The target is a bacterial thioesterase.

Target sequence: MNNVVYYQLVDTVVNSWLRDHVGMKVPGGDVIGLVVETGCVYHASLGWPEPVDAGLVVERIGTTSVTYLVGIFGANSDEAAGEARFTHVYVDAETRRPVPIPDDLRKAAEAILKAE

Starting binder sequence: MSKDLEAELRKRAKRRRKKFRFDGGKIAFVFIDIDPEKKTITTALFEFDEKGNLVLIKHSERKL

Predicted complex (target, then binder):
Amino acid sequence: MNNVVYYQLVDTVVNSWLRDHVGMKVPGGDVIGLVVETGCVYHASLGWPEPVDAGLVVERIGTTSVTYLVGIFGANSDEAAGEARFTHVYVDAETRRPVPIPDDLRKAAEAILKAE
Amino acid sequence: MSKDLEAELRKRAKRRRKKFRFDGGKIAFVFIDIDPEKKTITTALFEFDEKGNLVLIKHSERKL
Repeated sequence: MNNVVYYQLVDTVVNSWLRDHVGMKVPGGDVIGLVVETGCVYHASLGWPEPVDAGLVVERIGTTSVTYLVGIFGANSDEAAGEARFTHVYVDAETRRPVPIPDDLRKAAEAILKAE
Repeated sequence: MSKDLEAELRKRAKRRRKKFRFDGGKIAFVFIDIDPEKKTITTALFEFDEKGNLVLIKHSERKL
């Protein structure tokens, strides 16, 4: 199991979306996401260092938190090689106290919020 | 990014959106290529628009 690489990929997916779509400063922002919950299900091995694709949606939006769902795909299969559920609590970078998620993050997360 | 790679990524994203069990919301799609020899990571972030077209948001390369 390549779980260390897998978590690095999931982290990269979420932070890329935060940086590039939402416009958050990652790393080094005034508001940062702390991982407070993760879980994953493996279906197949990935060939390292093959390129990968990821699907990202939001499962739940709280006042200070967002739960992401991430599917990771290798180059050769349209079935997810792994799936992760990944919760950030957003905190003030200096005090580490939870803060309401930024408005731009809330709007972006709502746009990819899965339907119940 | 090359037109050939972009076209391939669009096809993969469409197929994988159907296979990955997300409900009817939009999905972000991230291509990730790690080169351990150069110690770099290349990413391309796409999102589906409201008509179902895949829009490139950002392509970047960063050192690990």

All structures and binding outcomes described here are computed predictions, not measurements.

The first mutant carries I32L. In the starting design, which serves as the baseline, I32 lies in the binder's first strand, packs against target T12 and V52, and forms a backbone hydrogen bond with V52. Predicted binding is unchanged. L32 keeps target T12 and gains V13 but loses its contacts with V52, so one aliphatic fit may simply replace another. The change is not kept.

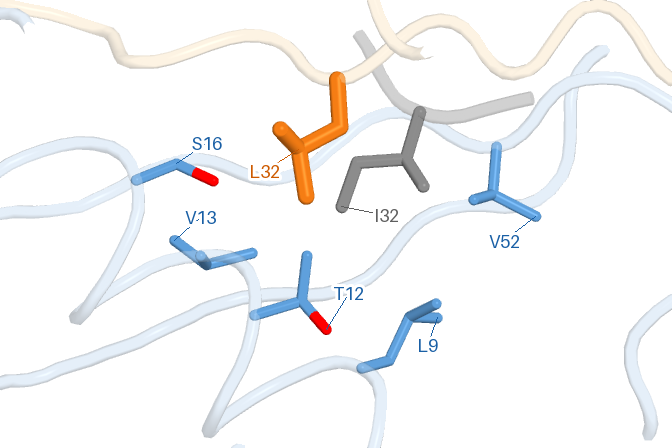
I32L beside target T12, V13 and V52, with the old side chain gray, the new one orange and target residues blue. Throughout, dashed lines are the polar contacts of just the one model drawn; the discussion ignores those that don't recur across predictions.

In K26S+E47K, binder loop residue K26 starts out grazing target V57, A111 and I112, while E47, in the second strand, hydrogen-bonds to target W17 and H21. The pair is predicted to be neutral, and the baseline stands. S26 remains peripheral and K47 finds no steady partner. The glutamate's hydrogen bonds appear dispensable here, although new packing of binder F29 on target A54 could mask their loss.

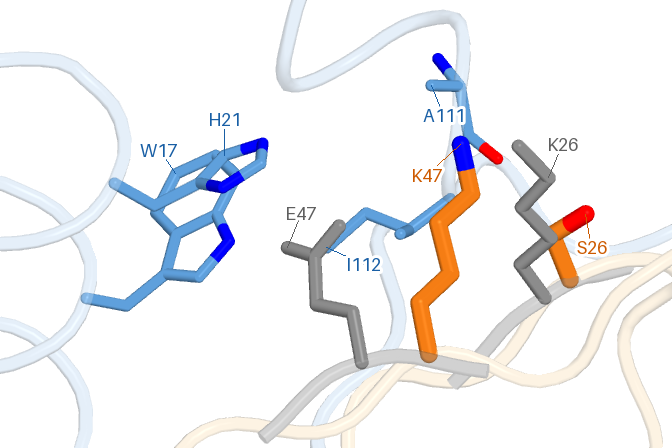
K26S+E47K, with target W17, H21, A111 and I112.

F20Y+S60P alters binder loop residue F20, which rests on target G55, V70, G71 and F73, and third-strand S60, which only skims target D20. This mutant is a poorer predicted binder and is discarded. It cannot be placed reliably on the target. A tyrosine hydroxyl may suit the nonpolar patch poorly, or proline may disrupt the strand by removing a backbone NH; the two effects cannot be separated.

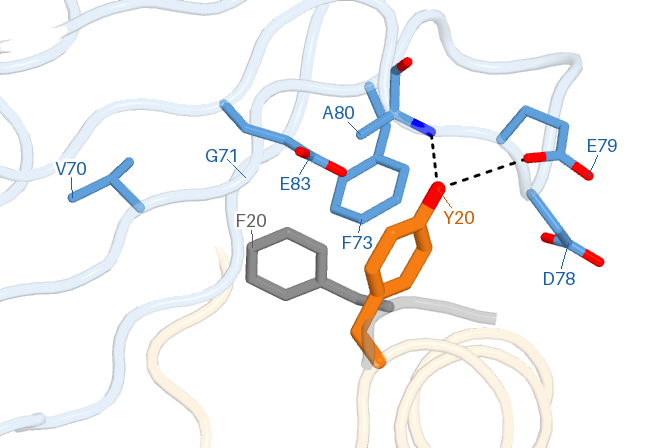
F20Y, with target V70, G71 and F73.

I27A shortens a residue in the loop leading into the binder's first strand, where isoleucine packs against target V57. Predicted binding is improved, and the mutant becomes the baseline. A27 makes only glancing contact with target L56, V57 and I112, while binder I32 gains target L9 and binder R21 approaches the like-charged target R85. The strand may settle differently, but the local contacts do not explain the gain.

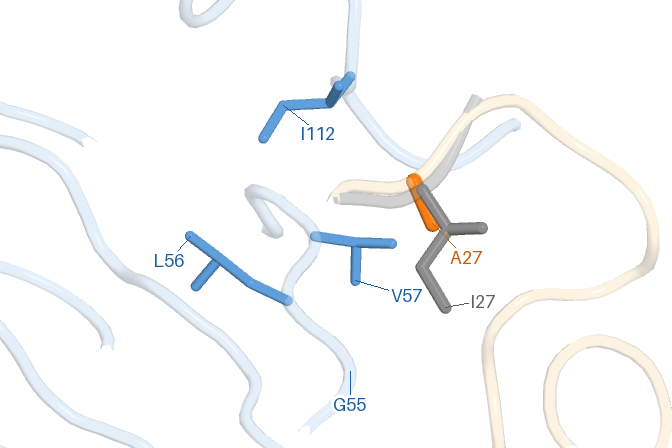
I27A, with target L56, V57 and I112.

The next mutant is I34V+R62E. Binder I34, in the first strand, leans on target W48, and R62, in the third, lies near the similarly charged target R19. Together the changes are predicted to destabilize the complex and are dropped. V34 loses the tryptophan and just brushes target P49, and E62 forms no lasting contact despite its complementary charge. Lost packing is a plausible cause, though neither change is tested alone.

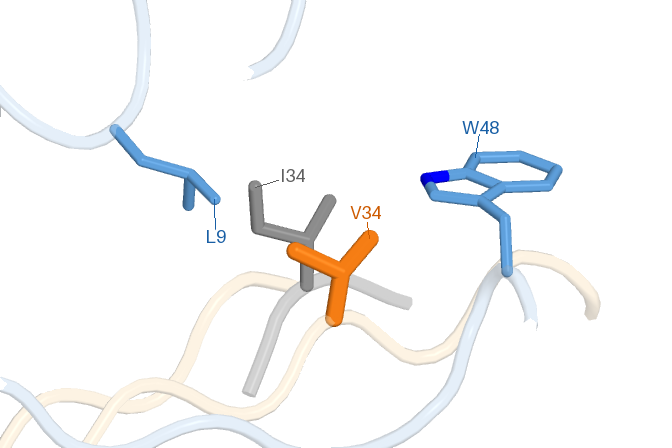
I34V, with target L9 and W48.

R16E+A28S involves the binder's helix and first strand. R16 forms salt bridges with target D53 and D78, packs on F73 and hydrogen-bonds to the backbone of G74 and S77; A28 packs on target L56 and pairs with its backbone. Predicted binding is greatly reduced, and the baseline is retained. No reliable arrangement of the complex emerges. Glutamate would face two acidic side chains and could not donate arginine's hydrogen bonds, making it the likelier cause, although serine may contribute.

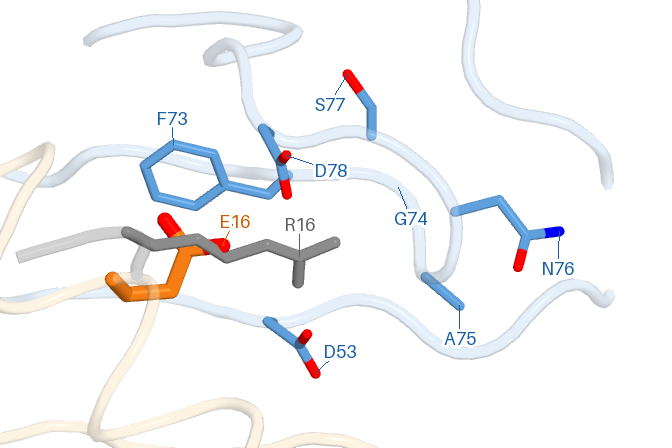
R16E, with target D53, F73, G74, S77 and D78.

I32L is now made on the baseline containing A27, where I32 touches target L9 as well as T12 and V52. This mutant is predicted to bind more weakly and is set aside. L32 retains target T12 and V52, including the backbone hydrogen bond, but loses L9. That contact is absent from the starting design, which may be why the same change costs nothing there.

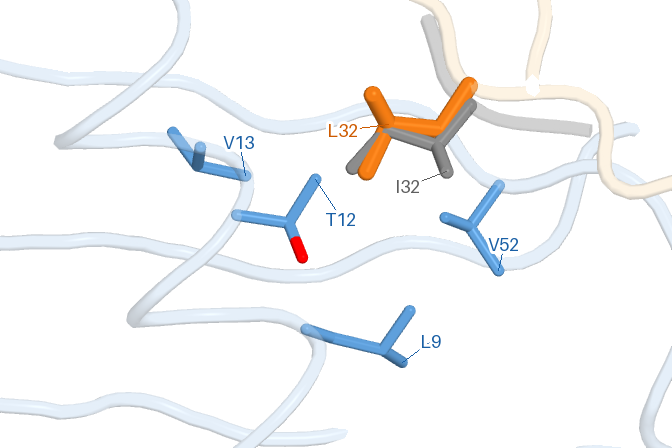
I32L, with target L9, T12, V13 and V52.

K51N changes a binder loop residue that has no steady contact with the target. The change is predicted to be neutral and is not adopted. N51 likewise stays clear of the target, so removing this positive charge probably matters little to the interface.

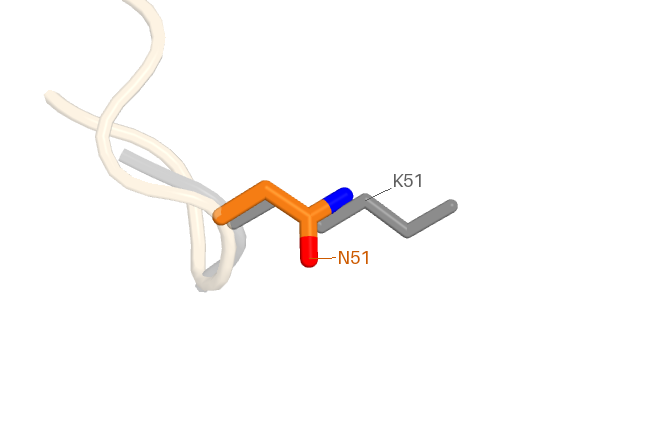
K51N, with no target residue near enough to be drawn.

I32F puts an aromatic ring in place of the binder isoleucine that contacts target L9, T12 and V52. It is predicted to be deleterious, so I32 stays. The mutant's position on the target is uncertain. Taken with the leucine mutants, this suggests a confined site best matched by isoleucine, whose β-branched side chain also favors strand geometry.

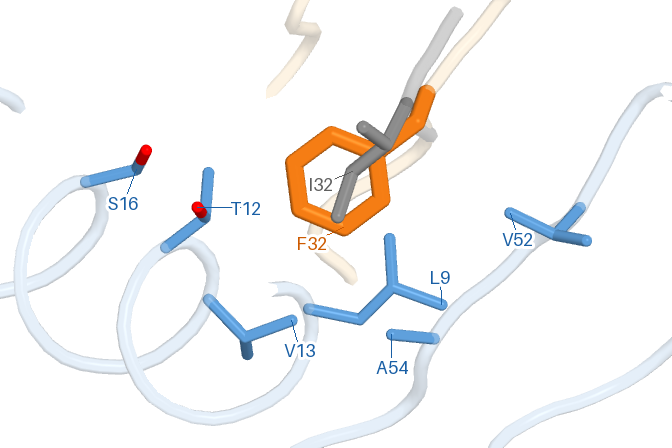
I32F, with target L9, T12, V13 and V52.

A27G removes the binder methyl group that lies at the fringe of target L56, V57 and I112. Predicted binding stays about the same, and alanine is retained. G27 has the same faint contacts, with some reshuffling elsewhere, which suggests that the methyl contributes little.

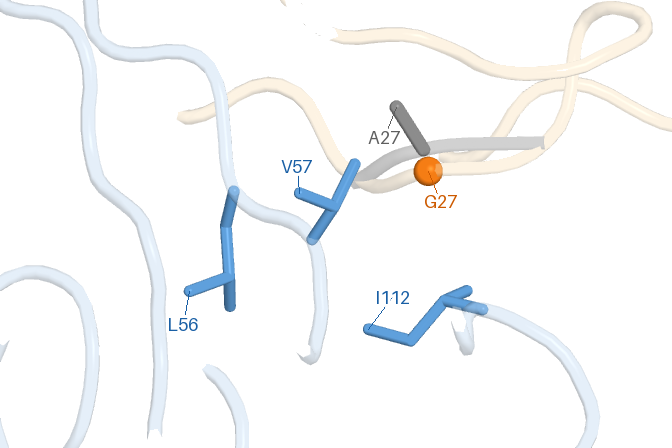
A27G, with target L56, V57 and I112.

L45V trims a residue in the binder's second strand that packs against W17, D20 and H21 on a target helix. The mutant is neither a better nor a poorer predicted binder, and the baseline stands. V45 touches target S16 and D20, and binder E47 loses its hydrogen bond to target W17. Binder I57 gains target H21 and binder I32 gains V13, perhaps compensating for the smaller side chain.

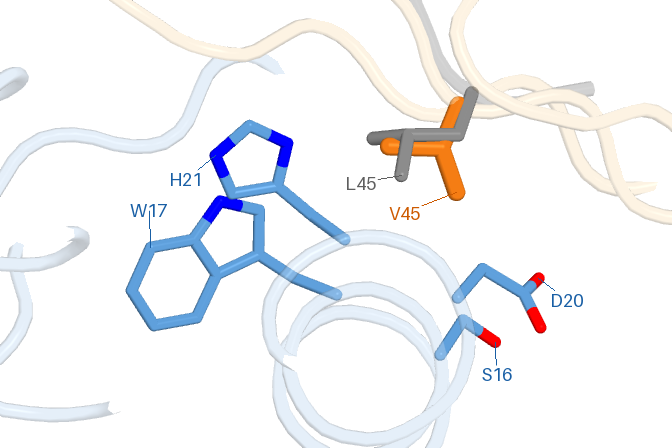
L45V, with target S16, W17, D20 and H21.

R21K+G25S changes the loop after the binder's helix. R21 sits close to another positive residue, target R85, and G25 has no regular partner. The pair is predicted to stabilize the complex and enters the baseline. K21 packs on target L69, no longer beside R85, and S25 hydrogen-bonds to the backbone of target A115. Binder R12 also gains target A75. Reduced repulsion and the added hydrogen bond could each help, but their shares are unknown.

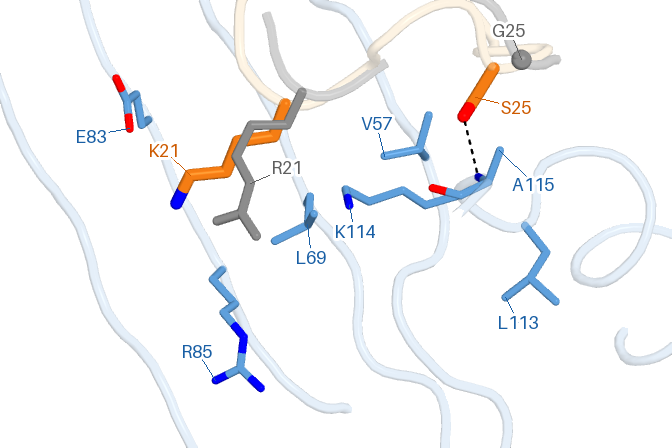
R21K+G25S, with target L69, R85 and A115.

In L45Y+E47I, both changes fall in the binder's second strand, where L45 contacts target W17, D20 and H21, and E47 hydrogen-bonds to W17 and H21. The mutant is a much poorer predicted binder and is rejected. Y45 hydrogen-bonds to the backbone of target S16 and W17, and I47 packs on target H21 and I112. However, binder I32 loses target T12 and binder D33 loses P51, suggesting that the added bulk displaces the neighboring first strand.

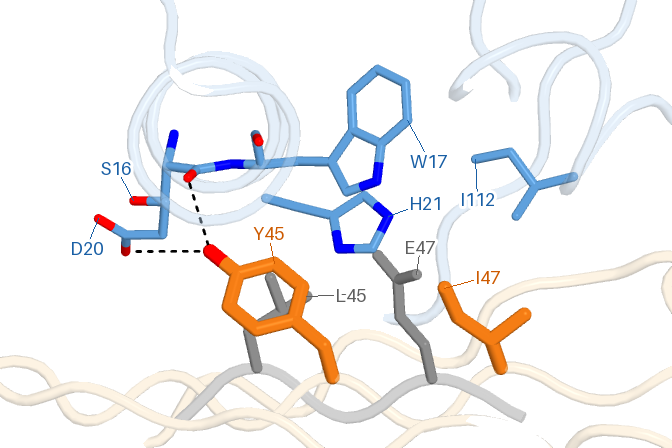
L45Y+E47I, with target S16, W17, D20, H21 and I112.

L56D replaces a leucine in the binder's third strand that has no consistent target contact. The change is predicted to be strongly deleterious and is not carried forward. D56 reaches target H21, while binder R12, F22 and D33 lose target A75, F73 and P51, respectively. Aspartate is charged and a poor strand former, so it may disturb the binder's own fold, an effect that interface contacts would not reveal directly.

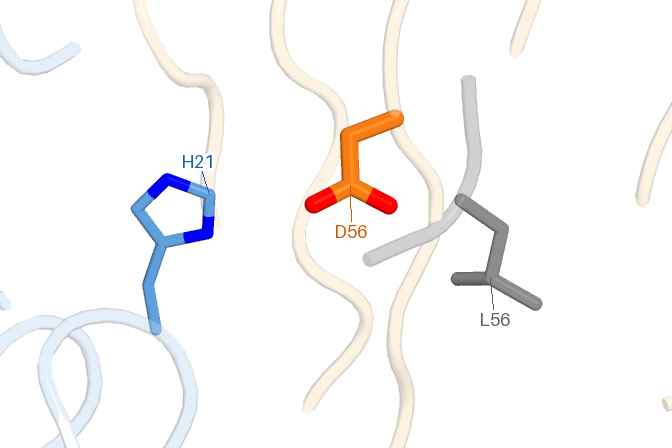
L56D near target H21, with the previous binder superposed on the new pose.

A27I+I34P+S60V+K63P restores the binder's original residue 27 and alters three strand positions. Beforehand, A27 grazes target L56, V57 and I112, I34 packs on target W48, S60 skims target D20, and K63 has no steady partner. The combination is predicted to bind more tightly and becomes the baseline. I27 regains target V57, P34 contacts both target W48 and P49, and V60 and P63 add no direct packing. Binder R62 now packs on target R19 and forms a salt bridge with D20. These contacts may underlie the gain, but no single change can be credited, particularly as I27A alone was favorable earlier.

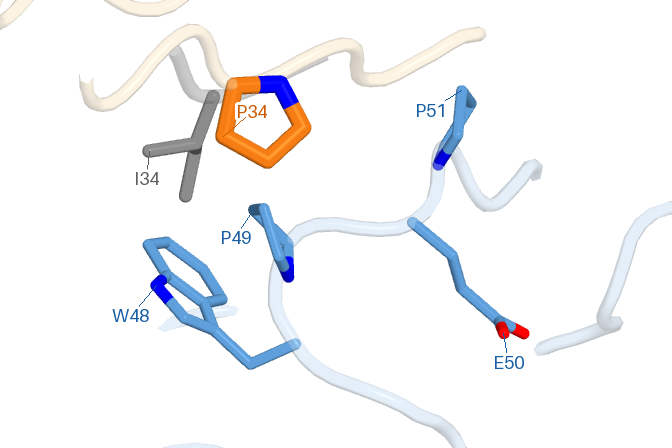
I34P, with target W48 and P49.

L45W+E47F places aromatic rings at the two binder positions facing target W17 and H21, where L45 provides packing and E47 hydrogen bonds. The pair is predicted to destabilize the complex severely, leaving the baseline in place. W45 contacts target S16, W17 and L56 but not D20 or H21, and F47 packs on W17 and H21 without the hydrogen bonds. The rings are probably too large for the binder's sheet to sit as before against this helix.

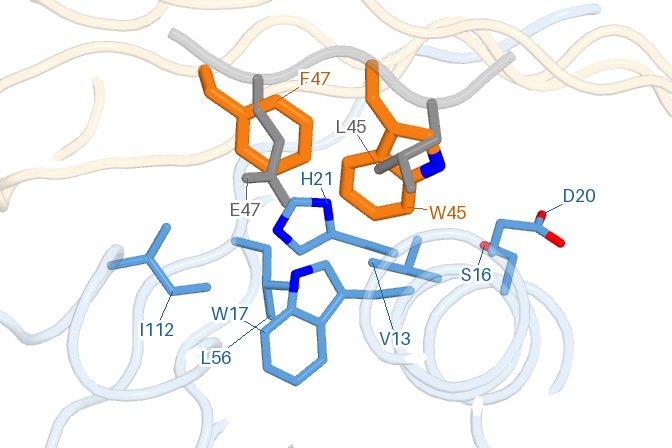
L45W+E47F, with target S16, W17, D20, H21 and L56.

L45Y is then made alone, replacing the binder leucine that lies against target W17, D20 and H21. Predicted binding is sharply reduced, and leucine is kept. Y45 packs on target S16, W17 and D20 and hydrogen-bonds to D20, but loses H21; binder R62 also stops packing on target R19. Tyrosine therefore suffices for a large penalty with E47 intact. Since valine is tolerated, size is the likely constraint.

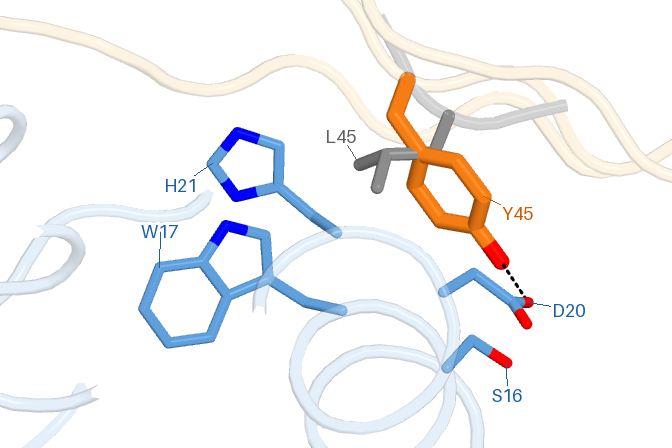
L45Y, with target S16, W17, D20 and H21.

F29I changes a residue in the binder's first strand whose ring lies against target D53. No appreciable effect on binding is predicted, and the change is not retained. I29 makes only marginal contact with target A54. The ring thus seems to add little, or isoleucine's preference for strands offsets its loss.

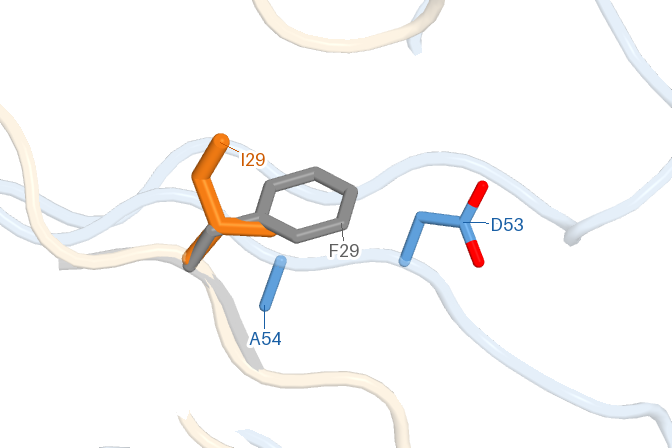
F29I, with target D53 and A54.

F22Y adds a hydroxyl to a binder loop residue that packs on target G55, V57 and F73. The change is predicted to be beneficial and is adopted. Y22 keeps target V57 and exchanges the other partners for L69 and K114, while binder F20 gains target V57 and binder K19 packs on target E79. No hydrogen bond to the target appears for the hydroxyl, so the benefit probably comes from repacking of the loop.

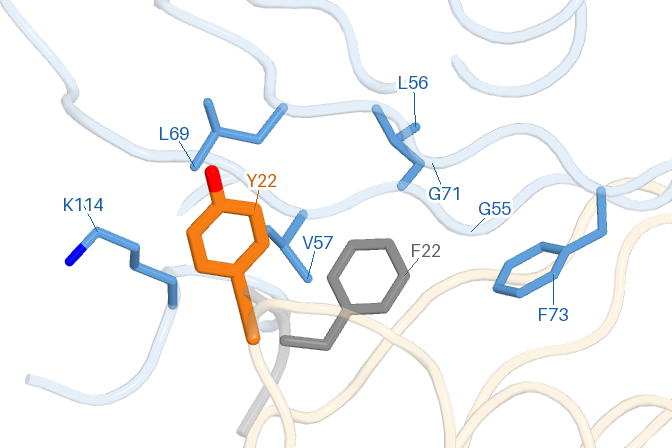
F22Y, with target G55, V57, L69, F73 and K114.

This mutant is the best design overall and a far better predicted binder than the starting sequence, with a confidently modelled interface. It differs from the start by R21K+F22Y+G25S+I34P+S60V+K63P.

Final binder sequence: MSKDLEAELRKRAKRRRKKFKYDGSKIAFVFIDPDPEKKTITTALFEFDEKGNLVLIKHVERPL

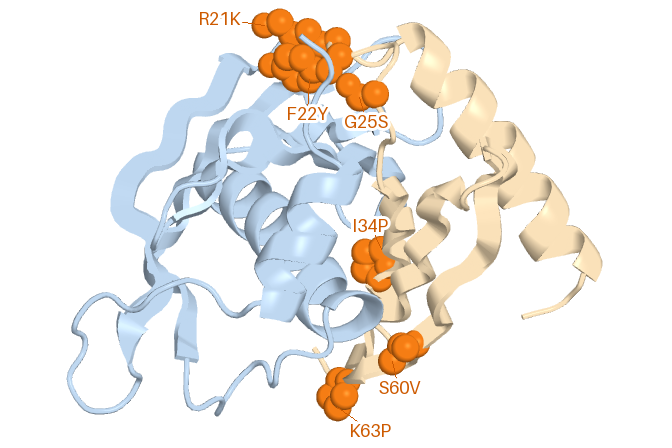
The final complex, with the target pale blue, the binder pale orange and the changed side chains as orange spheres.

For this target, the predictions favor a binder strand whose residues 28, 30 and 32 form backbone hydrogen bonds with target L56, A54 and V52. Isoleucine is preferred at binder position 32, against target T12, and the best design has P34 on target W48 and P49. Its helix presents R12 and R16 to target D53, and K19 to target E79. In the following loop, F20 and Y22 cover the nonpolar surface around target V57, L69 and F73, and S25 reaches the backbone of target A115. Against target W17, D20 and H21, binder position 45 is best filled by a modest aliphatic residue, leucine or valine. Binder positions 27, 29 and 51 are more permissive.

The predictions disfavor aromatic residues at binder positions 32 and 45 and aspartate at binder position 56. Glutamate at 16, tyrosine at 20, valine at 34, proline at 60 and glutamate at 62 also warrant caution, although each is seen only alongside another change. New hydrogen bonds, such as those of binder Y45, are not expected to rescue a side chain that fits poorly.